# An antibody Fv against a MORN repeat protein

The target is a MORN repeat variant from Salipaludibacillus aurantiacus, possibly a single domain of the full protein. Its binding site spans several strands and adjoining loops, where charged side chains lie beside hydrophobic patches and exposed backbone.

Target sequence: MVKYNVVKIEYHDKNGKKIKFDCQDVELFDNTPEYTGYWSAERVTYKDFRLTEKNRSQFIFYTDQHIRLEGRGAVQSNGQNGYSIIGEGELVRK

Starting design: VH: EVQLVESGGGLVQPGGSLRLSCAASGYTFSFSSMNWVRQAPGKGLEWVGDIFARLGSTNYNQNFKDRFTISRDKSKNTAYLQMNSLRAEDTAVYYCARPIPKSSHGRALLYWGQGTLVTVSS VL: DIQMTQSPSSLSASVGDRVTITCRASESLYYSGRNYLNWFQQKPGKAPKLLIYSASTLQSGVPSRFSGSGSGTDFTLTISSLQPEDFATYYCHQSRSNVDAFGQGTKVEIK

Folding the sequences together gives this model.
Amino acid sequence: MVKYNVVKIEYHDKNGKKIKFDCQDVELFDNTPEYTGYWSAERVTYKDFRLTEKNRSQFIFYTDQHIRLEGRGAVQSNGQNGYSIIGEGELVRK
Amino acid sequence: EVQLVESGGGLVQPGGSLRLSCAASGYTFSFSSMNWVRQAPGKGLEWVGDIFARLGSTNYNQNFKDRFTISRDKSKNTAYLQMNSLRAEDTAVYYCARPIPKSSHGRALLYWGQGTLVTVSS
Amino acid sequence: DIQMTQSPSSLSASVGDRVTITCRASESLYYSGRNYLNWFQQKPGKAPKLLIYSASTLQSGVPSRFSGSGSGTDFTLTISSLQPEDFATYYCHQSRSNVDAFGQGTKVEIK
């Protein structure tokens, strides 16, 4: 499993509008080599986050080590702790 | 090897209902989405909708949202298309299709089933 | 919703000809370094076959005479030297949004 500290997230809202925001304490987990395509971003908290439970988007993650990762995912609510983004297919670095 | 097999097509009267199945094998079903695409005789391809198998999240072509429902059963590695209030214009071959694994490229539909024919006629 | 328009609707060509098919989207298909435009080939009675994804990336096993180009709203599929097995209908497809769309198709026929 590889872990990244995410500093910025980009996504499209339900209307297709591109949203980019800075974030703190967001961790991106990629379960390689055993589970290619199994990944999640955790503790996504942002007051103006425009996606809710089961909504899907194309996500771009910018890490504190200047690595860019991309994948399709769906939002899962964690109650009081914000959201998870659950990966749909493989996370791709670049 | 990825295999997709549609079933459940047949002849149905206008106003009727039909459920199509797409049995999947050769990959981890829950990590991907399943798409339904239809093609009326002599016409082009029309995307119906999809489902993300793990969470059950769906998206629909607006033309079908009030009459068609996509679902899945993870224990059977099977997606379903429930079609209600069928009309003659719904006569088509219905395909299921799965995207390439690299989700950063979107829904490039790489794997297709053989299709199942639905005929809506009196 | 993103509308997809292909041109021409049909064409007649001979073996060895260079064939060009165009596709226009009502909104840009570009998002953060990728164009979410795919091309499919379909023969009668068969399921569609993916040829090109992300506008210009050739799918494994597809002959190199097929190529894709374009960005934003305007895209082109080119067959550099048409072969007998290439007589088929071709579709463009967008997958940038959560609601996909196909073009209406282009039928390539023997002259």

All structures and outcomes described here are computed predictions, and none has been measured. Binder residues are marked HC (heavy chain) or LC (light chain), and unmarked residues belong to the target. Numbering runs sequentially along each chain, without an antibody numbering scheme. Each variant is built on the best design so far, called the working design, and compared with it.

## CDR-L1 and the strand surface

LC Tyr31Gln is predicted to strengthen binding. The tyrosine lies against target Glu10, His12, Lys18, Gln58 and Ile60 and hydrogen-bonds to the Gln58 backbone. Glutamine keeps only the His12 contact, and hydrogen bonds from HC Asn59 to Arg56 and from LC Ser32 to Glu10 also disappear. These losses do not explain the gain. The variant becomes the working design.

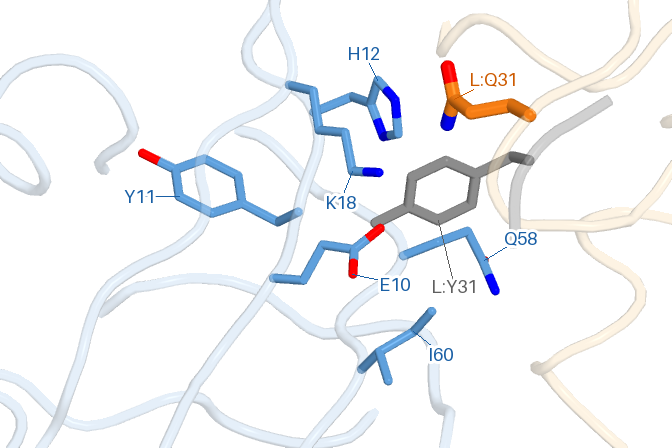
LC Tyr31Gln, with the old side chain gray, the new one orange, and target Glu10, Tyr11, His12, Lys18, Gln58 and Ile60 blue. These views use one predicted model apiece and draw its polar contacts as dashes; the discussion ignores those that don't recur across predictions.

## CDR-H2 and the surface around target Arg56

HC Phe52Asp gives a far poorer predicted binder. The ring rests on Arg56, Ala74, Ile86 and Glu88, whereas with aspartate the antibody cannot be placed reliably. A likely reason is that aspartate removes hydrophobic cover and brings negative charge near Glu88.

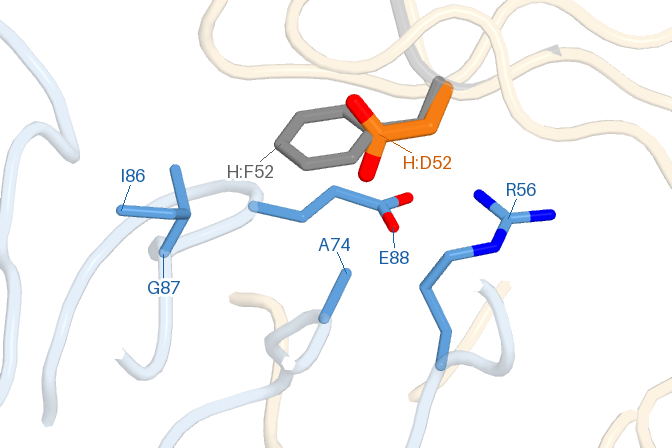
HC Phe52Asp, laid onto the working design's pose, with target Arg56, Ala74, Ile86 and Glu88.

HC Ser57Gly is expected to hurt greatly. Serine touches Lys54, while the glycine variant has no dependable binding mode. Removing the side chain may both cost that contact and make the loop too flexible.

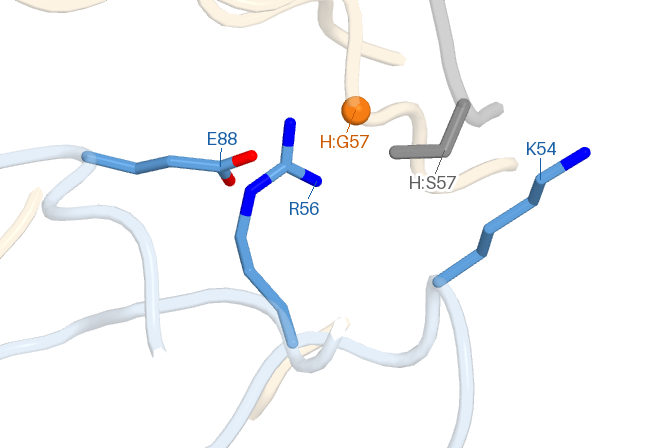
HC Ser57Gly beside target Lys54, Arg56 and Glu88.

HC Asn59Pro is predicted to weaken binding sharply. Asparagine only grazes Arg56 here, yet with proline the arrangement of the complex is uncertain. So slight a contact hardly explains the loss, and proline may instead distort the local backbone.

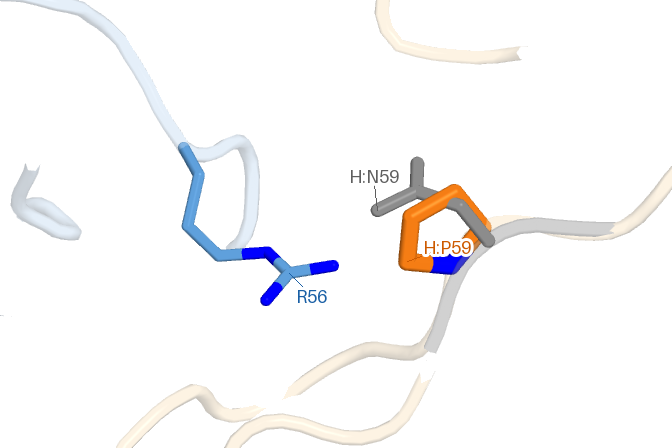
HC Asn59Pro, overlaid on the working design's pose, near target Arg56.

With HC Asp50Asn, the design is a much poorer predicted binder. Aspartate forms a salt bridge with Arg56, and its neutral counterpart yields no convincing complex. Because the two side chains are nearly the same size, the charge is probably what matters.

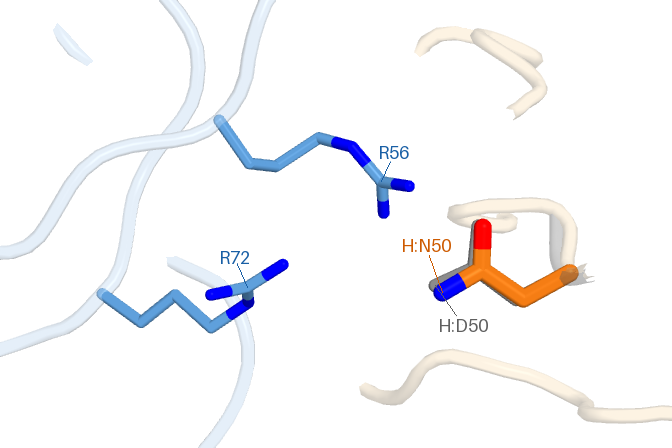
HC Asp50Asn, placed in the working design's pose, with target Arg56 and Arg72.

## CDR-H3, CDR-L1 and CDR-H2 across the site

Together, HC Ser103Pro and LC Gln31Phe are expected to hurt. In CDR-H3, the serine hydrogen-bonds to Gln58 and to the backbone of Arg72, Glu88 and Glu90. Proline, which has neither a hydroxyl nor a backbone NH, simply rests against Glu70, Glu90 and Val92. The phenylalanine reaches beyond His12 to Glu10, Tyr11, Gln58 and Ile60. The lost hydrogen bonds may outweigh this added packing, but the two effects cannot be separated.

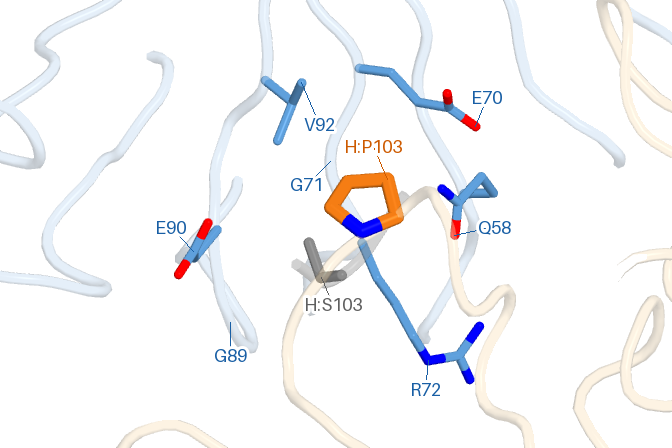
HC Ser103Pro among target Gln58, Glu70, Arg72, Glu90 and Val92.

HC Ser57Ala makes a better predicted binder. Alanine keeps the Lys54 contact and adds one with Arg56, while HC Asn59 regains its hydrogen bond to Arg56. Taken with the glycine result, this suggests that the position benefits from a small side chain but needs no hydroxyl. The mutation joins LC Tyr31Gln in the working design.

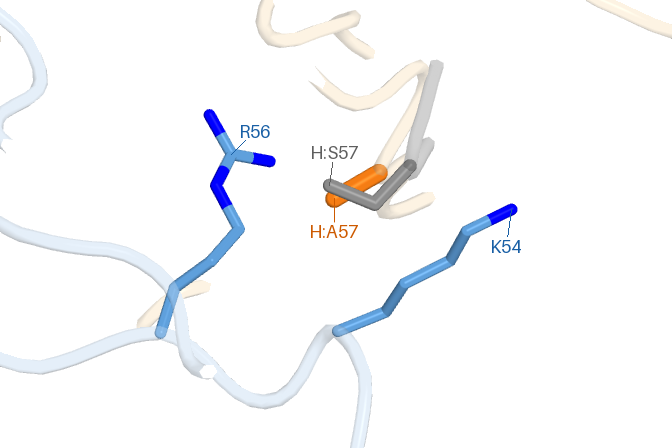
HC Ser57Ala next to target Lys54 and Arg56.

Pairing HC Phe52Leu with HC Pro101Ser is predicted to weaken binding greatly. Leucine retains the Glu88 contact but misses Ala74 and Ile86. Nearby, HC Leu55 leaves Ala74 and HC Ala57 leaves Lys54. In CDR-H3, serine preserves proline's packing and backbone hydrogen bond with Glu90. The contacts point toward poorer CDR-H2 packing, although losing proline's rigidity could also contribute.

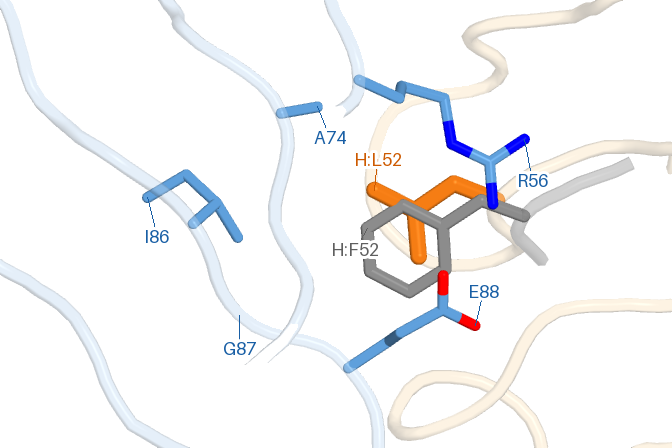
HC Phe52Leu with target Arg56, Ala74, Ile86, Gly87 and Glu88.

The combination of HC Leu110Ala and LC Ser32Thr is expected to help. The serine only brushes its target neighbours, whereas threonine settles against Ile60 and hydrogen-bonds to Lys94 through its own backbone. Its extra methyl group plausibly suits the hydrophobic isoleucine. HC position 110, in CDR-H3, has no consistent target contact before or after, but it could act indirectly, so neither mutation can take sole credit. Both enter the working design.

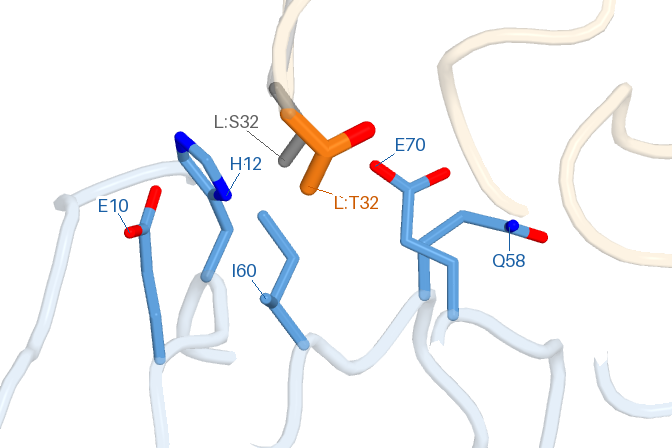
LC Ser32Thr near target Glu10, His12, Gln58, Ile60 and Glu70.

HC Lys102His with HC Ser103Tyr produces a far poorer predicted binder. Histidine touches Glu90 where lysine touches Val92. Tyrosine stays against Arg72 and Gly89 but loses serine's hydrogen bonds to Gln58, Arg72 and Glu90, and LC Tyr36 loses contact with Gln58. The bulky ring may keep CDR-H3 from seating closely, though the histidine could share responsibility.

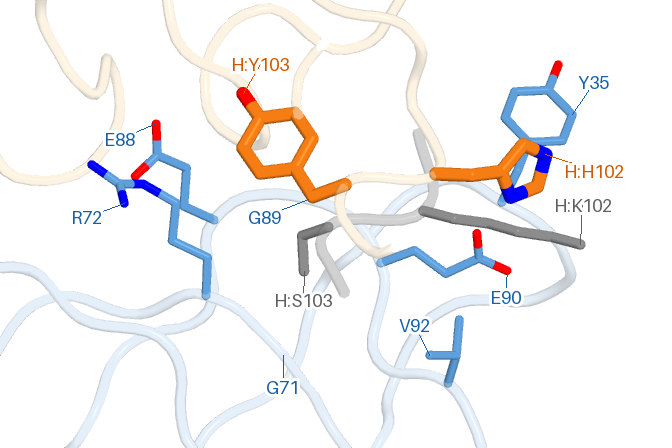
HC Lys102His and HC Ser103Tyr with target Arg72, Gly89, Glu90 and Val92.

HC Phe52Trp is expected to hurt severely. Phenylalanine now covers Ala74, Ile86, Gly87 and Glu88, and tryptophan leaves the binding geometry unresolved. An aromatic ring alone appears insufficient, and the larger one probably does not fit.

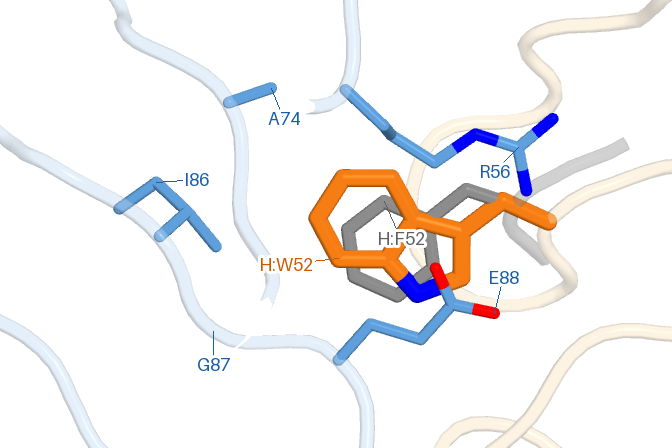
HC Phe52Trp, superimposed on the working design's pose, with target Ala74, Ile86, Gly87 and Glu88.

HC Ile51Asp is predicted to weaken binding drastically. Isoleucine makes only glancing contact with Arg56, yet the aspartate variant has no reliable placement. Direct contacts do not account for this. The isoleucine may support CDR-H2 from within, where a charge would be costly.

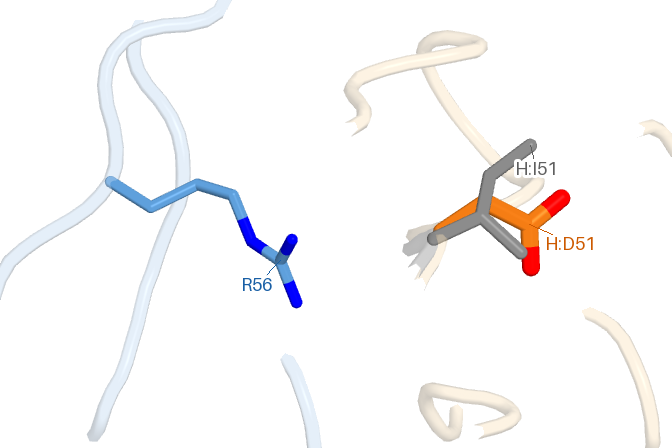
HC Ile51Asp, laid onto the working design's pose, near target Arg56.

## CDR-H1 and the target's tyrosine loop

The variant carrying HC Phe31Gly and LC Asn98Asp is a poorer predicted binder. Glycine keeps the backbone hydrogen bond to Gly89 but gives up phenylalanine's packing against Tyr35, Gly37 and Tyr38. In CDR-L3, asparagine hydrogen-bonds to Arg72 and the Arg56 backbone, while aspartate scarcely reaches either despite its complementary charge. Either loss could explain the result.

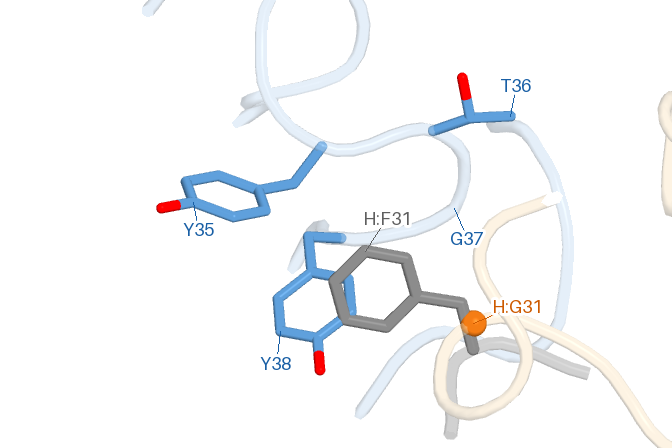
HC Phe31Gly facing target Tyr35, Thr36, Gly37 and Tyr38.

HC Phe31Pro is expected to hurt. Proline touches Gly37, Tyr38 and Gly89 but loses both the Tyr35 contact and the backbone hydrogen bond to Gly89. HC Arg54 gains a hydrogen bond to the Gly87 backbone while leaving Ile86. Proline's short reach and constrained backbone probably suit this surface less well.

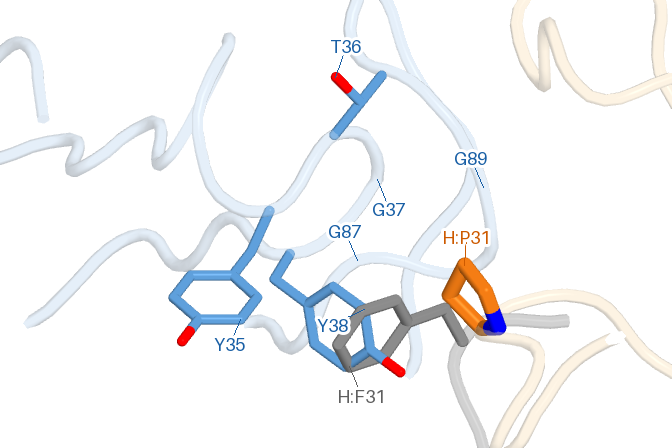
HC Phe31Pro with target Tyr35, Gly37, Tyr38, Gly87 and Gly89.

Combining HC Phe31Ala and HC Ser103Glu is predicted to weaken binding. Alanine retains the Gly37 and Tyr38 contacts and the Gly89 hydrogen bond, but misses Tyr35. Glutamate loses serine's hydrogen bonds and only skims Val92, while HC Ser104 parts from Glu70 and Val92. A long acidic side chain may be unwelcome among the target's glutamates, although its effect is not isolated here.

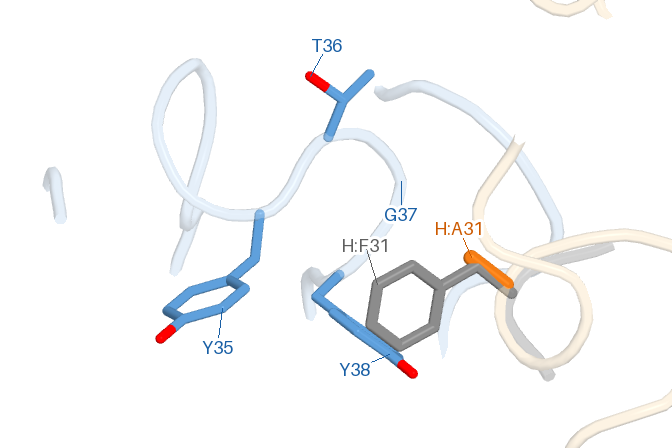
HC Phe31Ala beside target Tyr35, Thr36, Gly37 and Tyr38.

## The interface as a whole

The best design overall carries LC Tyr31Gln, LC Ser32Thr, HC Ser57Ala and HC Leu110Ala. It is a far better predicted binder than the starting design.

Final design: VH: EVQLVESGGGLVQPGGSLRLSCAASGYTFSFSSMNWVRQAPGKGLEWVGDIFARLGATNYNQNFKDRFTISRDKSKNTAYLQMNSLRAEDTAVYYCARPIPKSSHGRALAYWGQGTLVTVSS VL: DIQMTQSPSSLSASVGDRVTITCRASESLYQTGRNYLNWFQQKPGKAPKLLIYSASTLQSGVPSRFSGSGSGTDFTLTISSLQPEDFATYYCHQSRSNVDAFGQGTKVEIK

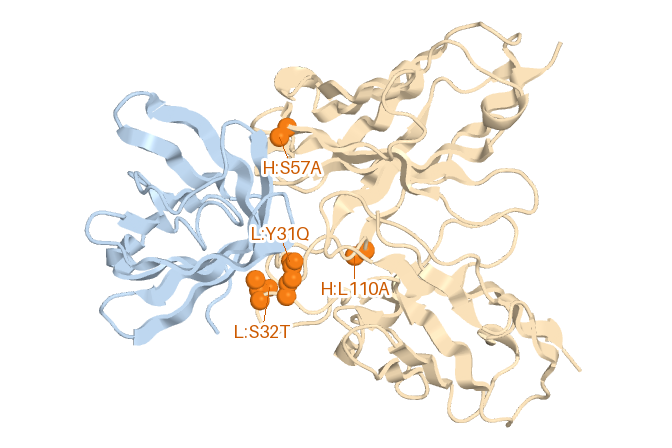
The final complex, with the target pale blue, the binder pale orange, and side chains that differ from the start as orange spheres.

In CDR-H2, the predictions favor a negative charge at HC 50 to meet target Arg56, phenylalanine at HC 52 over Ala74 and Ile86, and alanine at HC 57. They also favor keeping HC Ile51 and HC Asn59, possibly for loop structure. In CDR-H1, phenylalanine at HC 31 is preferred against the tyrosine loop, and in CDR-L1, glutamine is preferred to tyrosine at LC 31.

Evidence from paired mutations is less certain. It supports a small hydrogen-bonding serine at HC 103, asparagine at LC 98, and threonine at LC 32 together with alanine at HC 110.

The predictions disfavor neutralizing HC 50, placing aspartate at HC 51 or HC 52, enlarging the HC 52 ring, using glycine at HC 57, and introducing proline at HC 31 or HC 59. On this target, they appear to reward a close match of size, charge and backbone geometry more than extra contacts.